Side-chain changes in a minibinder against a Streptomycetaceae transposase

Our target was a transposase from Streptomycetaceae: MTITDTTQTVYDRISPELKAQLISMIREDFWPELTDDQGERGIRQVTAFLAVAASTTERMTPSLRVDLFWHALVLHTRHYAELCDTLGGFIHHTPDRGSGHSPADGRVAMLRTAEMIRSAGFDVDPEFWPVNGAADCTQSYAGCSDSPVAK

Our starting minibinder was this: NRKPVHIHNHNFLEYKFHLAKMALKILIGNGALPSLSEEEKRELVERIKDAGPEDIKEVAEEVLSLADFSLDPSEDIARFILDIIYAYLYQ

Structure prediction before any mutation:
Amino acid sequence: MTITDTTQTVYDRISPELKAQLISMIREDFWPELTDDQGERGIRQVTAFLAVAASTTERMTPSLRVDLFWHALVLHTRHYAELCDTLGGFIHHTPDRGSGHSPADGRVAMLRTAEMIRSAGFDVDPEFWPVNGAADCTQSYAGCSDSPVAK
Amino acid sequence: NRKPVHIHNHNFLEYKFHLAKMALKILIGNGALPSLSEEEKRELVERIKDAGPEDIKEVAEEVLSLADFSLDPSEDIARFILDIIYAYLYQ
């Protein structure tokens, strides 16, 4: 069950061409230093996230880097809608309004989500789920110590 | 339909700013502004590219005032795109 799980299916549902388009979009406007390897690993992490989200009603909180890949996919609107149809329905991105959460609360929620993903049998990439990183890493998609607009 | 997931970092203004710019360009490119010529659409895209954080709100409100979402066949996608834009404008 673990080797043939839904992550391979969701990851494989994204064409190589769309994968390249996602990486190009993120590199151009968000993360100029993104390598092809980081891009592929980011797609594996967001597809694992979506596979688990499709299989549960529990709340999930993506890391900033996973969230970036999720939004890039959503912005390929027709492809995202088609992918969601294969997952049983549209997976929405709902803002957390009025929570008053501290950065520490957000980190706890993110780490719980990473554990859900790991428990479902997926790899949890520490570069995309900064389980051992400083708070700066959870609040920066391009780097741990640099401005998000750095080139 | 799946339950929504919570956004971990709604307060990253720079991140939201870049997402909003991308969403606006997609609205313009997807034909959501039927009253504009292709030249007018190109001019809007250039204004979005050049806009700083303060300028983008005025451009965004202009784009949204011209948009016709009844032309979008997917209500879920239109709502998601609007949510991206509004997360920046009214946060």

Nothing here was measured experimentally; both the structures and the effects on binding are computational predictions.

The first candidate changed the binder's D to N at position 76 and I to V at position 81. In terms of predicted binding, this was a large step backward. In helix 4, D76 had rested against target F90 and H92, and I81 against target T77. The candidate could not be placed reliably, and we cannot separate the two changes.

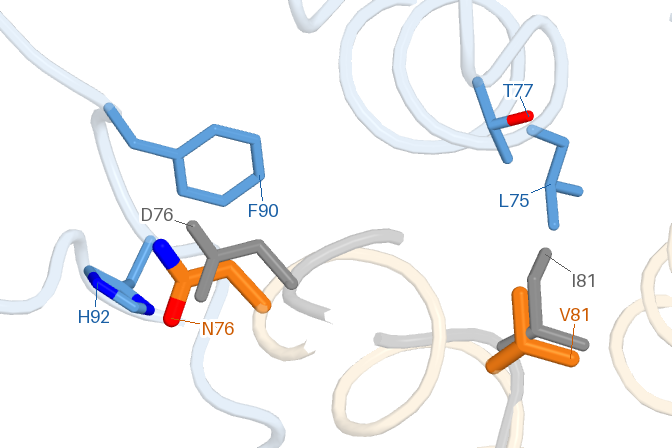
D to N at 76 and I to V at 81, with old side chains gray, new ones orange, and target L75, T77, F90 and H92 blue. Throughout, dashed lines are the polar contacts of just the one model drawn; only those that persist from model to model count as bonds in the text.

Changing H to S at position 8 and N to T at position 9 gave a large loss in predicted affinity. In this binder loop, H8 had touched target G106, while N9 had no steady partner. No trustworthy pose emerged to explain the loss.

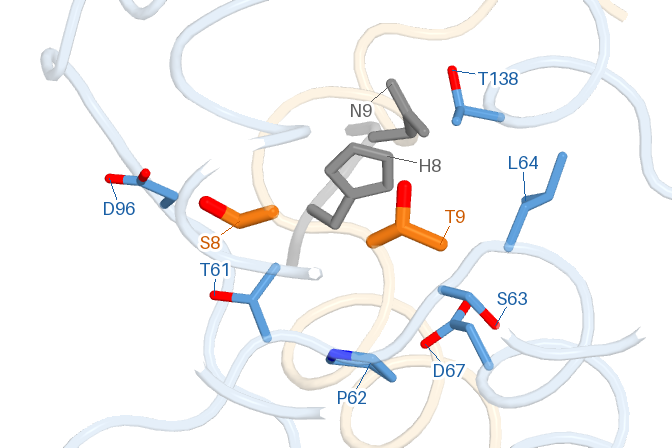
H to S at 8 and N to T at 9, laid onto the earlier pose, with target L64, D67 and T138.

Carrying F to E at position 12, the modelled complex appeared less stable than the working design. The helix 1 phenylalanine had leaned on target L64 and Q139, whereas glutamate found no lasting contact. The binder shifted, and its F80 traded target F90 for H71.

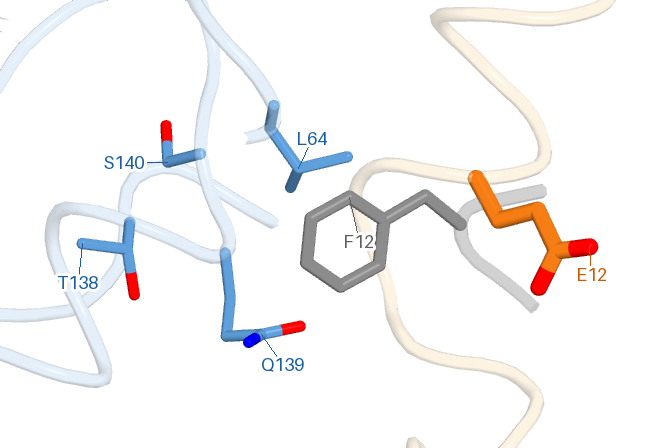
F to E at 12, with target L64 and Q139.

Next, the binder was altered by P to Q at position 4 and Y to S at position 15. Its predicted grip loosened greatly, leaving no reliable pose. Loop residue P4 had no steady contact, but Y15 in helix 1 had nestled among target F30, L64, D67, L68 and Y141, hydrogen bonding to D67 and the backbone of D67 and L68. Losing that ring is the likelier cause, though it was not tested alone.

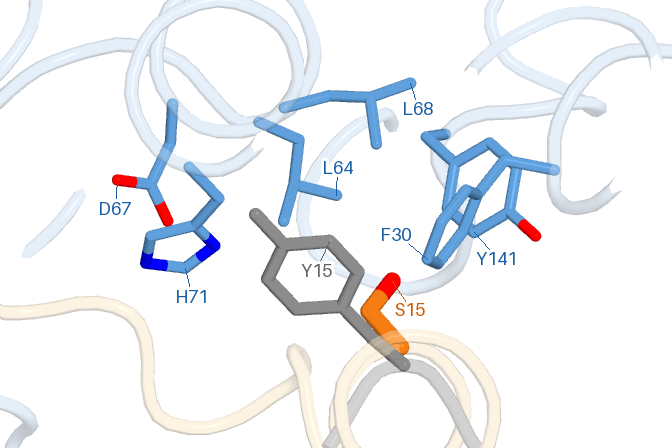
Y to S at 15, with target F30, L64, D67, L68 and Y141.

For F to P at position 12, the predicted binding outlook was positive, and this became the working design. Like glutamate, proline gave up target L64 and Q139, so those contacts seemed dispensable. Perhaps its rigid ring suited the start of helix 1, but the contacts do not explain the gain.

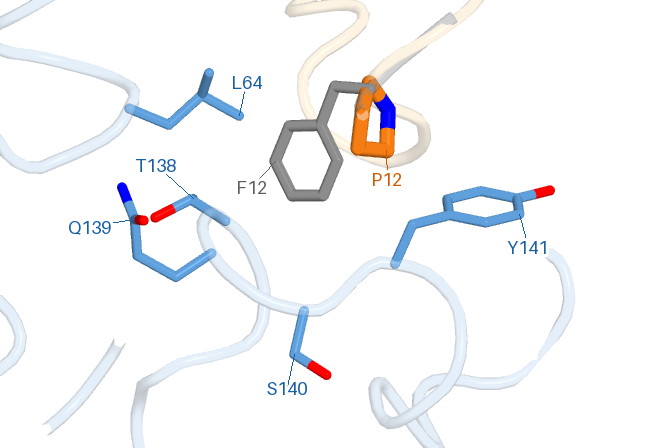
F to P at 12, with target L64, Q139 and Y141.

In terms of computed binding, H to W at position 18 was a major setback. The helix 1 histidine had touched target F30 and hydrogen bonded to the backbone of target D29. Tryptophan reached target L68 but lost that bond, and the binder moved, taking its L19 and M22 off target F30. The larger ring probably disturbed its neighbours' fit.

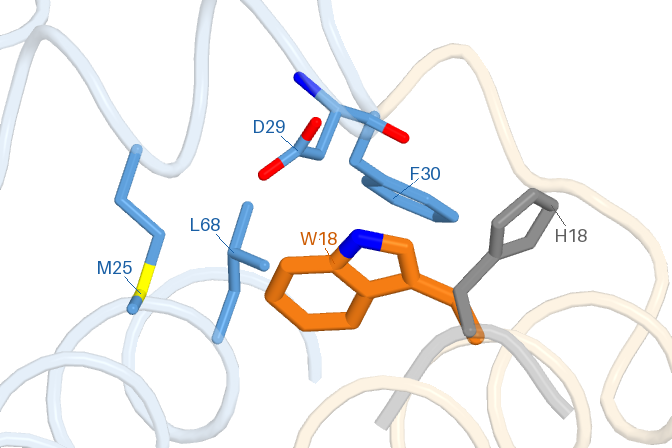
H to W at 18, with target D29, F30 and L68.

The candidate with L to K at position 13, H to Y at position 18 and K to E at position 57 showed a steep drop in predicted affinity. Its placement was uncertain. Of the original residues, only H18 had steadily engaged the target, which again hinted that a larger ring fit poorly there, without isolating it.

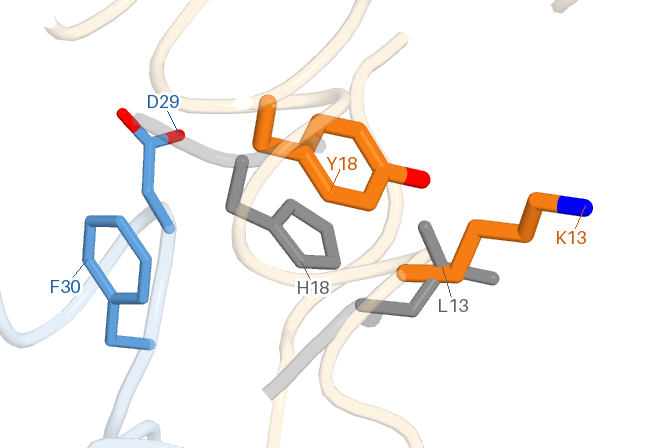
H to Y at 18 and L to K at 13, with target D29 and F30.

With H to D at position 8, H to L at position 10 and F to E at position 80, the modelled complex appeared more stable, and all three were carried forward. Neither loop histidine had a steady partner in the working design. Now D8 formed a salt bridge with target R65, and L10 lay against target F30. In helix 4, E80 kept the phenylalanine's contacts with target V74, F90, H92 and H93, lost W70, and added hydrogen bonds to H92 and the H93 backbone. The pose also shifted, and no single change can take the credit.

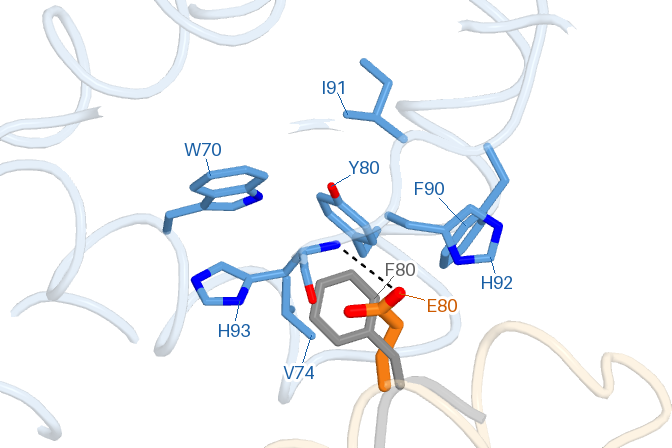
F to E at 80, with target W70, V74, F90, H92 and H93.

The binder was then altered by N to S at position 11. Its predicted grip stayed about the same, so N11 remained. This loop asparagine had only grazed target D136, and serine held nothing steadily, so there was presumably little to lose.

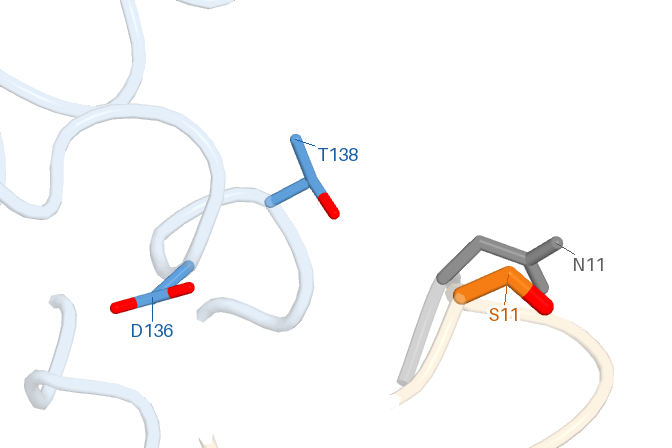
N to S at 11, with target D136 and T138.

For L to K at position 19, the computed binding outlook was negative. The helix 1 leucine had sat against target F30 and H71. Lysine kept H71 and made a salt bridge with target D67, but left F30. The new charge pair apparently did not repay the lost hydrophobic packing.

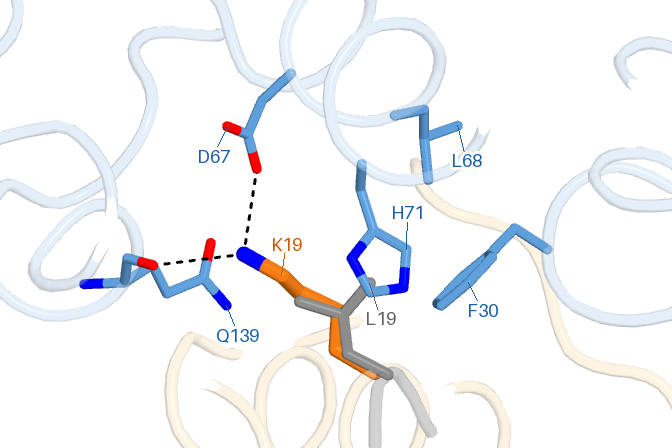
L to K at 19, with target F30, D67 and H71.

In terms of predicted binding, L to F at position 19 was a step backward. Phenylalanine retained leucine's partners and added target L68 and L75, yet binder Y15, A23 and I26 came away from target F30, L75 and M25, respectively. Together with lysine, this suggested a site suited to a modestly sized hydrophobic residue.

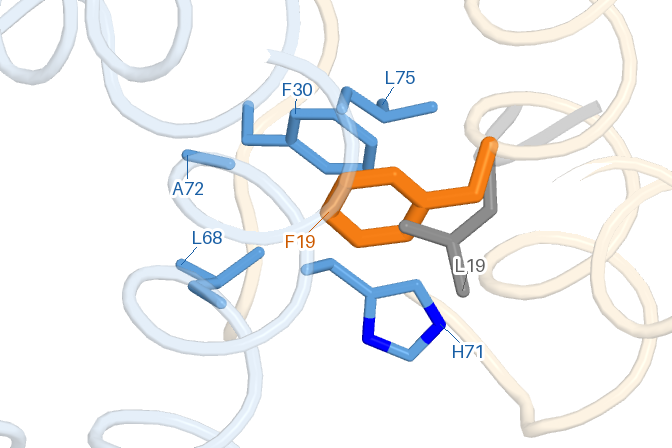
L to F at 19, with target F30, L68, H71 and L75.

Changing D to L at position 72 and R to D at position 79 brought a gain in predicted affinity, and both entered the working design. Loop residue D72 had brushed target T77, and R79 in helix 4 had brushed target H92. Neither replacement made steady contact, so the benefit may have been indirect: binder N30 gained a hydrogen bond to target T77, and binder P73 settled against that same threonine.

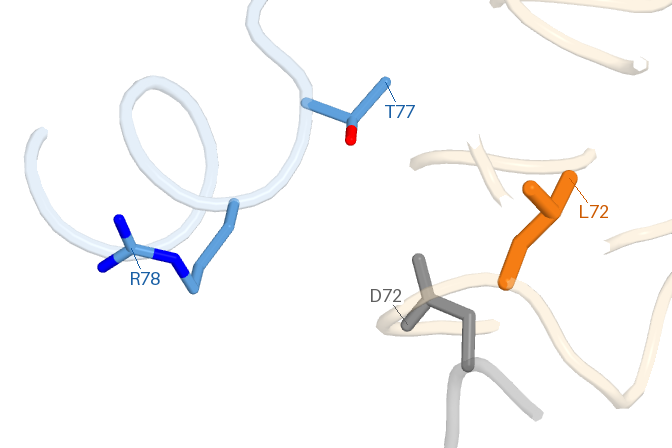
D to L at 72, with target T77 and R78.

Carrying K to W at position 16, the modelled complex appeared far less stable. The helix 1 lysine had no steady partner, while tryptophan reached target H71 and A142, and binder Y15 gained a hydrogen bond to that histidine. These added contacts leave the loss unexplained.

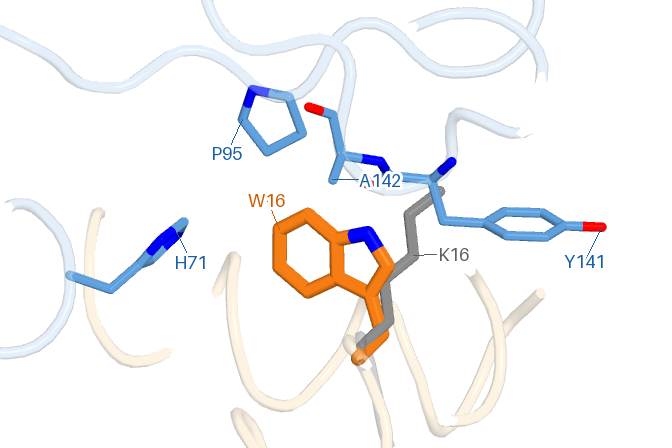
K to W at 16, with target H71 and A142.

The binder next took D to Q at position 8, D to W at position 79 and E to L at position 80. Its predicted grip weakened sharply. Q8 merely skimmed target R65 where aspartate had made a salt bridge, and position 79 still had no partner. L80 stayed against target V74, F90 and H93 but could not supply glutamate's hydrogen bonds. Either polar loss may have mattered.

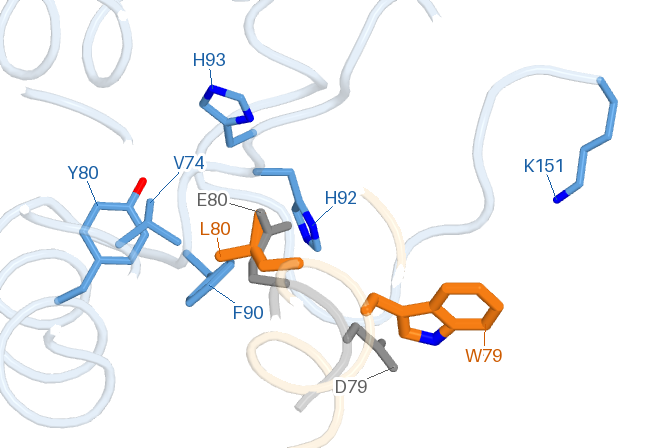
E to L at 80 and D to W at 79, with target V74, F90, H92 and H93.

For D to Y at position 76, D to T at position 79 and E to N at position 80, the predicted binding outlook was strongly negative. Y76 lost aspartate's hold on target F90 and H92, position 79 remained unengaged, and the shorter N80 scarcely reached target V74 and F90. Helix 4 thus lost its hydrogen bonds to target H92 and H93, a plausible cause.

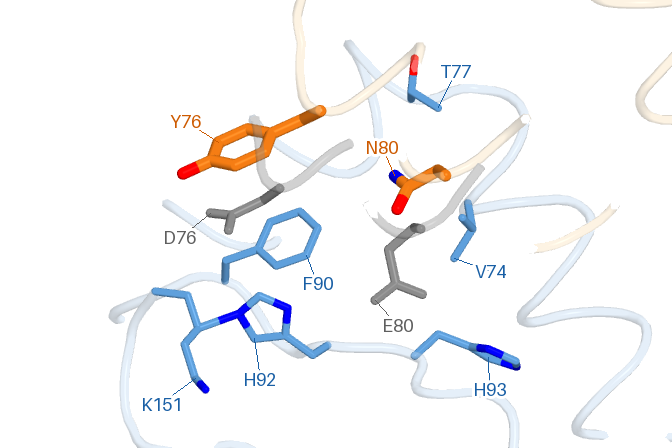
E to N at 80 and D to Y at 76, with target V74, F90, H92 and H93.

In terms of computed binding, I to A at position 26 was an improvement, and it was kept. Alanine still touched target L75 from helix 1. Nearby, binder A23 regained target L75 and binder M22 reached target H71, although some contacts elsewhere lapsed. The smaller side chain may have let the helix sit closer.

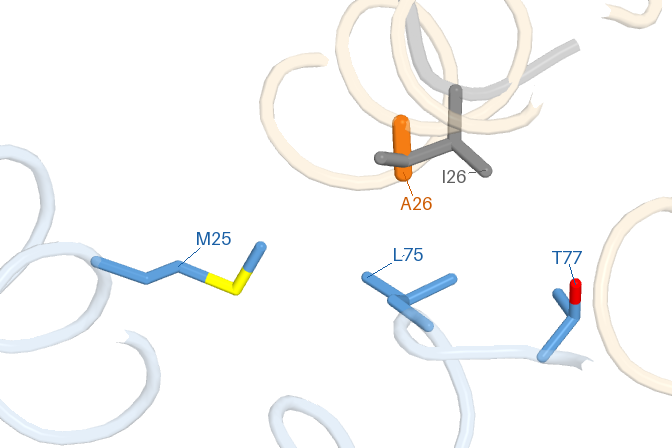
I to A at 26, with target M25, L75 and T77.

The candidate with L to Q at position 71 roughly matched the working design in predicted affinity and was not adopted. Both loop residues hydrogen bonded to target R78 through their own backbone, which probably made the side chain unimportant.

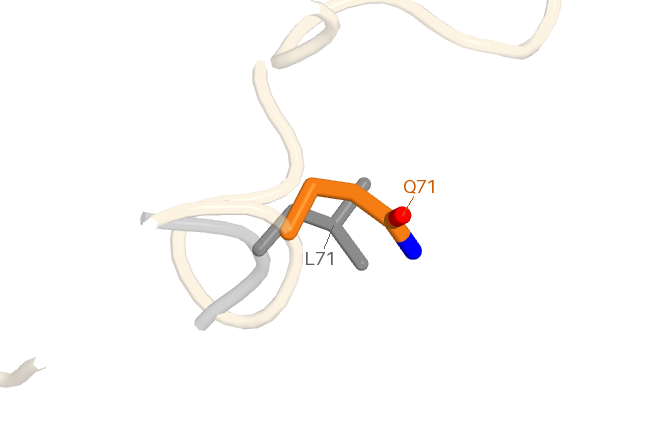
L to Q at 71, with no target residue near enough to draw.

Carrying E to Q at position 80, the modelled complex appeared about as stable as before, and glutamate stayed. Glutamine gave up target F90 and H92 and touched V74, but preserved the hydrogen bond to the target's H93 backbone. Reaching that backbone may have mattered more than charge, consistent with the leucine and asparagine candidates.

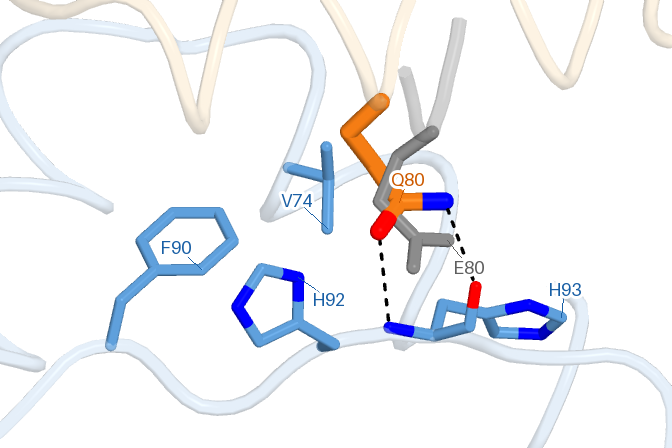
E to Q at 80, with target V74, F90, H92 and H93.

The best design overall carried D8, L10, P12, A26, L72, D79 and E80, and was predicted to bind far better than the start, with a confidently modelled interface: NRKPVHIDNLNPLEYKFHLAKMALKALIGNGALPSLSEEEKRELVERIKDAGPEDIKEVAEEVLSLADFSLLPSEDIADEILDIIYAYLYQ

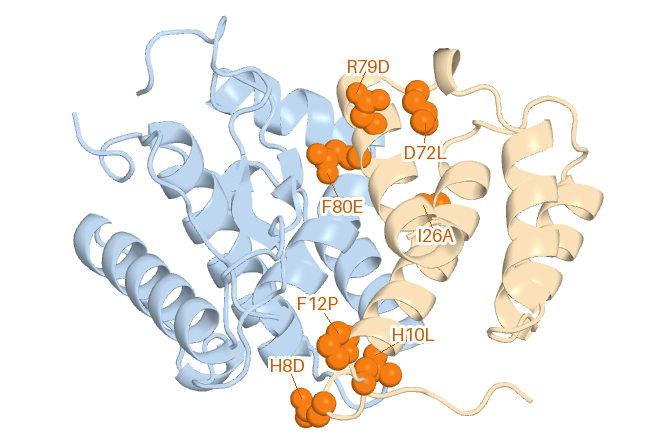
The whole final complex, with the target pale blue, the binder pale orange, and side chains that differ from the start as orange spheres.

So what did this target want? Along binder helix 1, the predictions favored a closely fitted face against target F30, L64, H71 and L75: tyrosine at 15 for packing and hydrogen bonding, histidine at 18, a medium hydrophobic residue at 19 and a small one at 26, with M22 also in contact. At binder position 12, they preferred proline to phenylalanine or glutamate.

Around that face, the predictions favored a long polar side chain at 80, glutamate or glutamine, reaching the backbone of target H93. Aspartate at 8 facing target R65, leucine at 10 on target F30 and aspartate at 76 beside target H92 had support only from combined changes, as did L72 and D79. The things to avoid were large rings at binder positions 16, 18 and 19, and lysine at 19, where new contacts came with weaker predicted binding.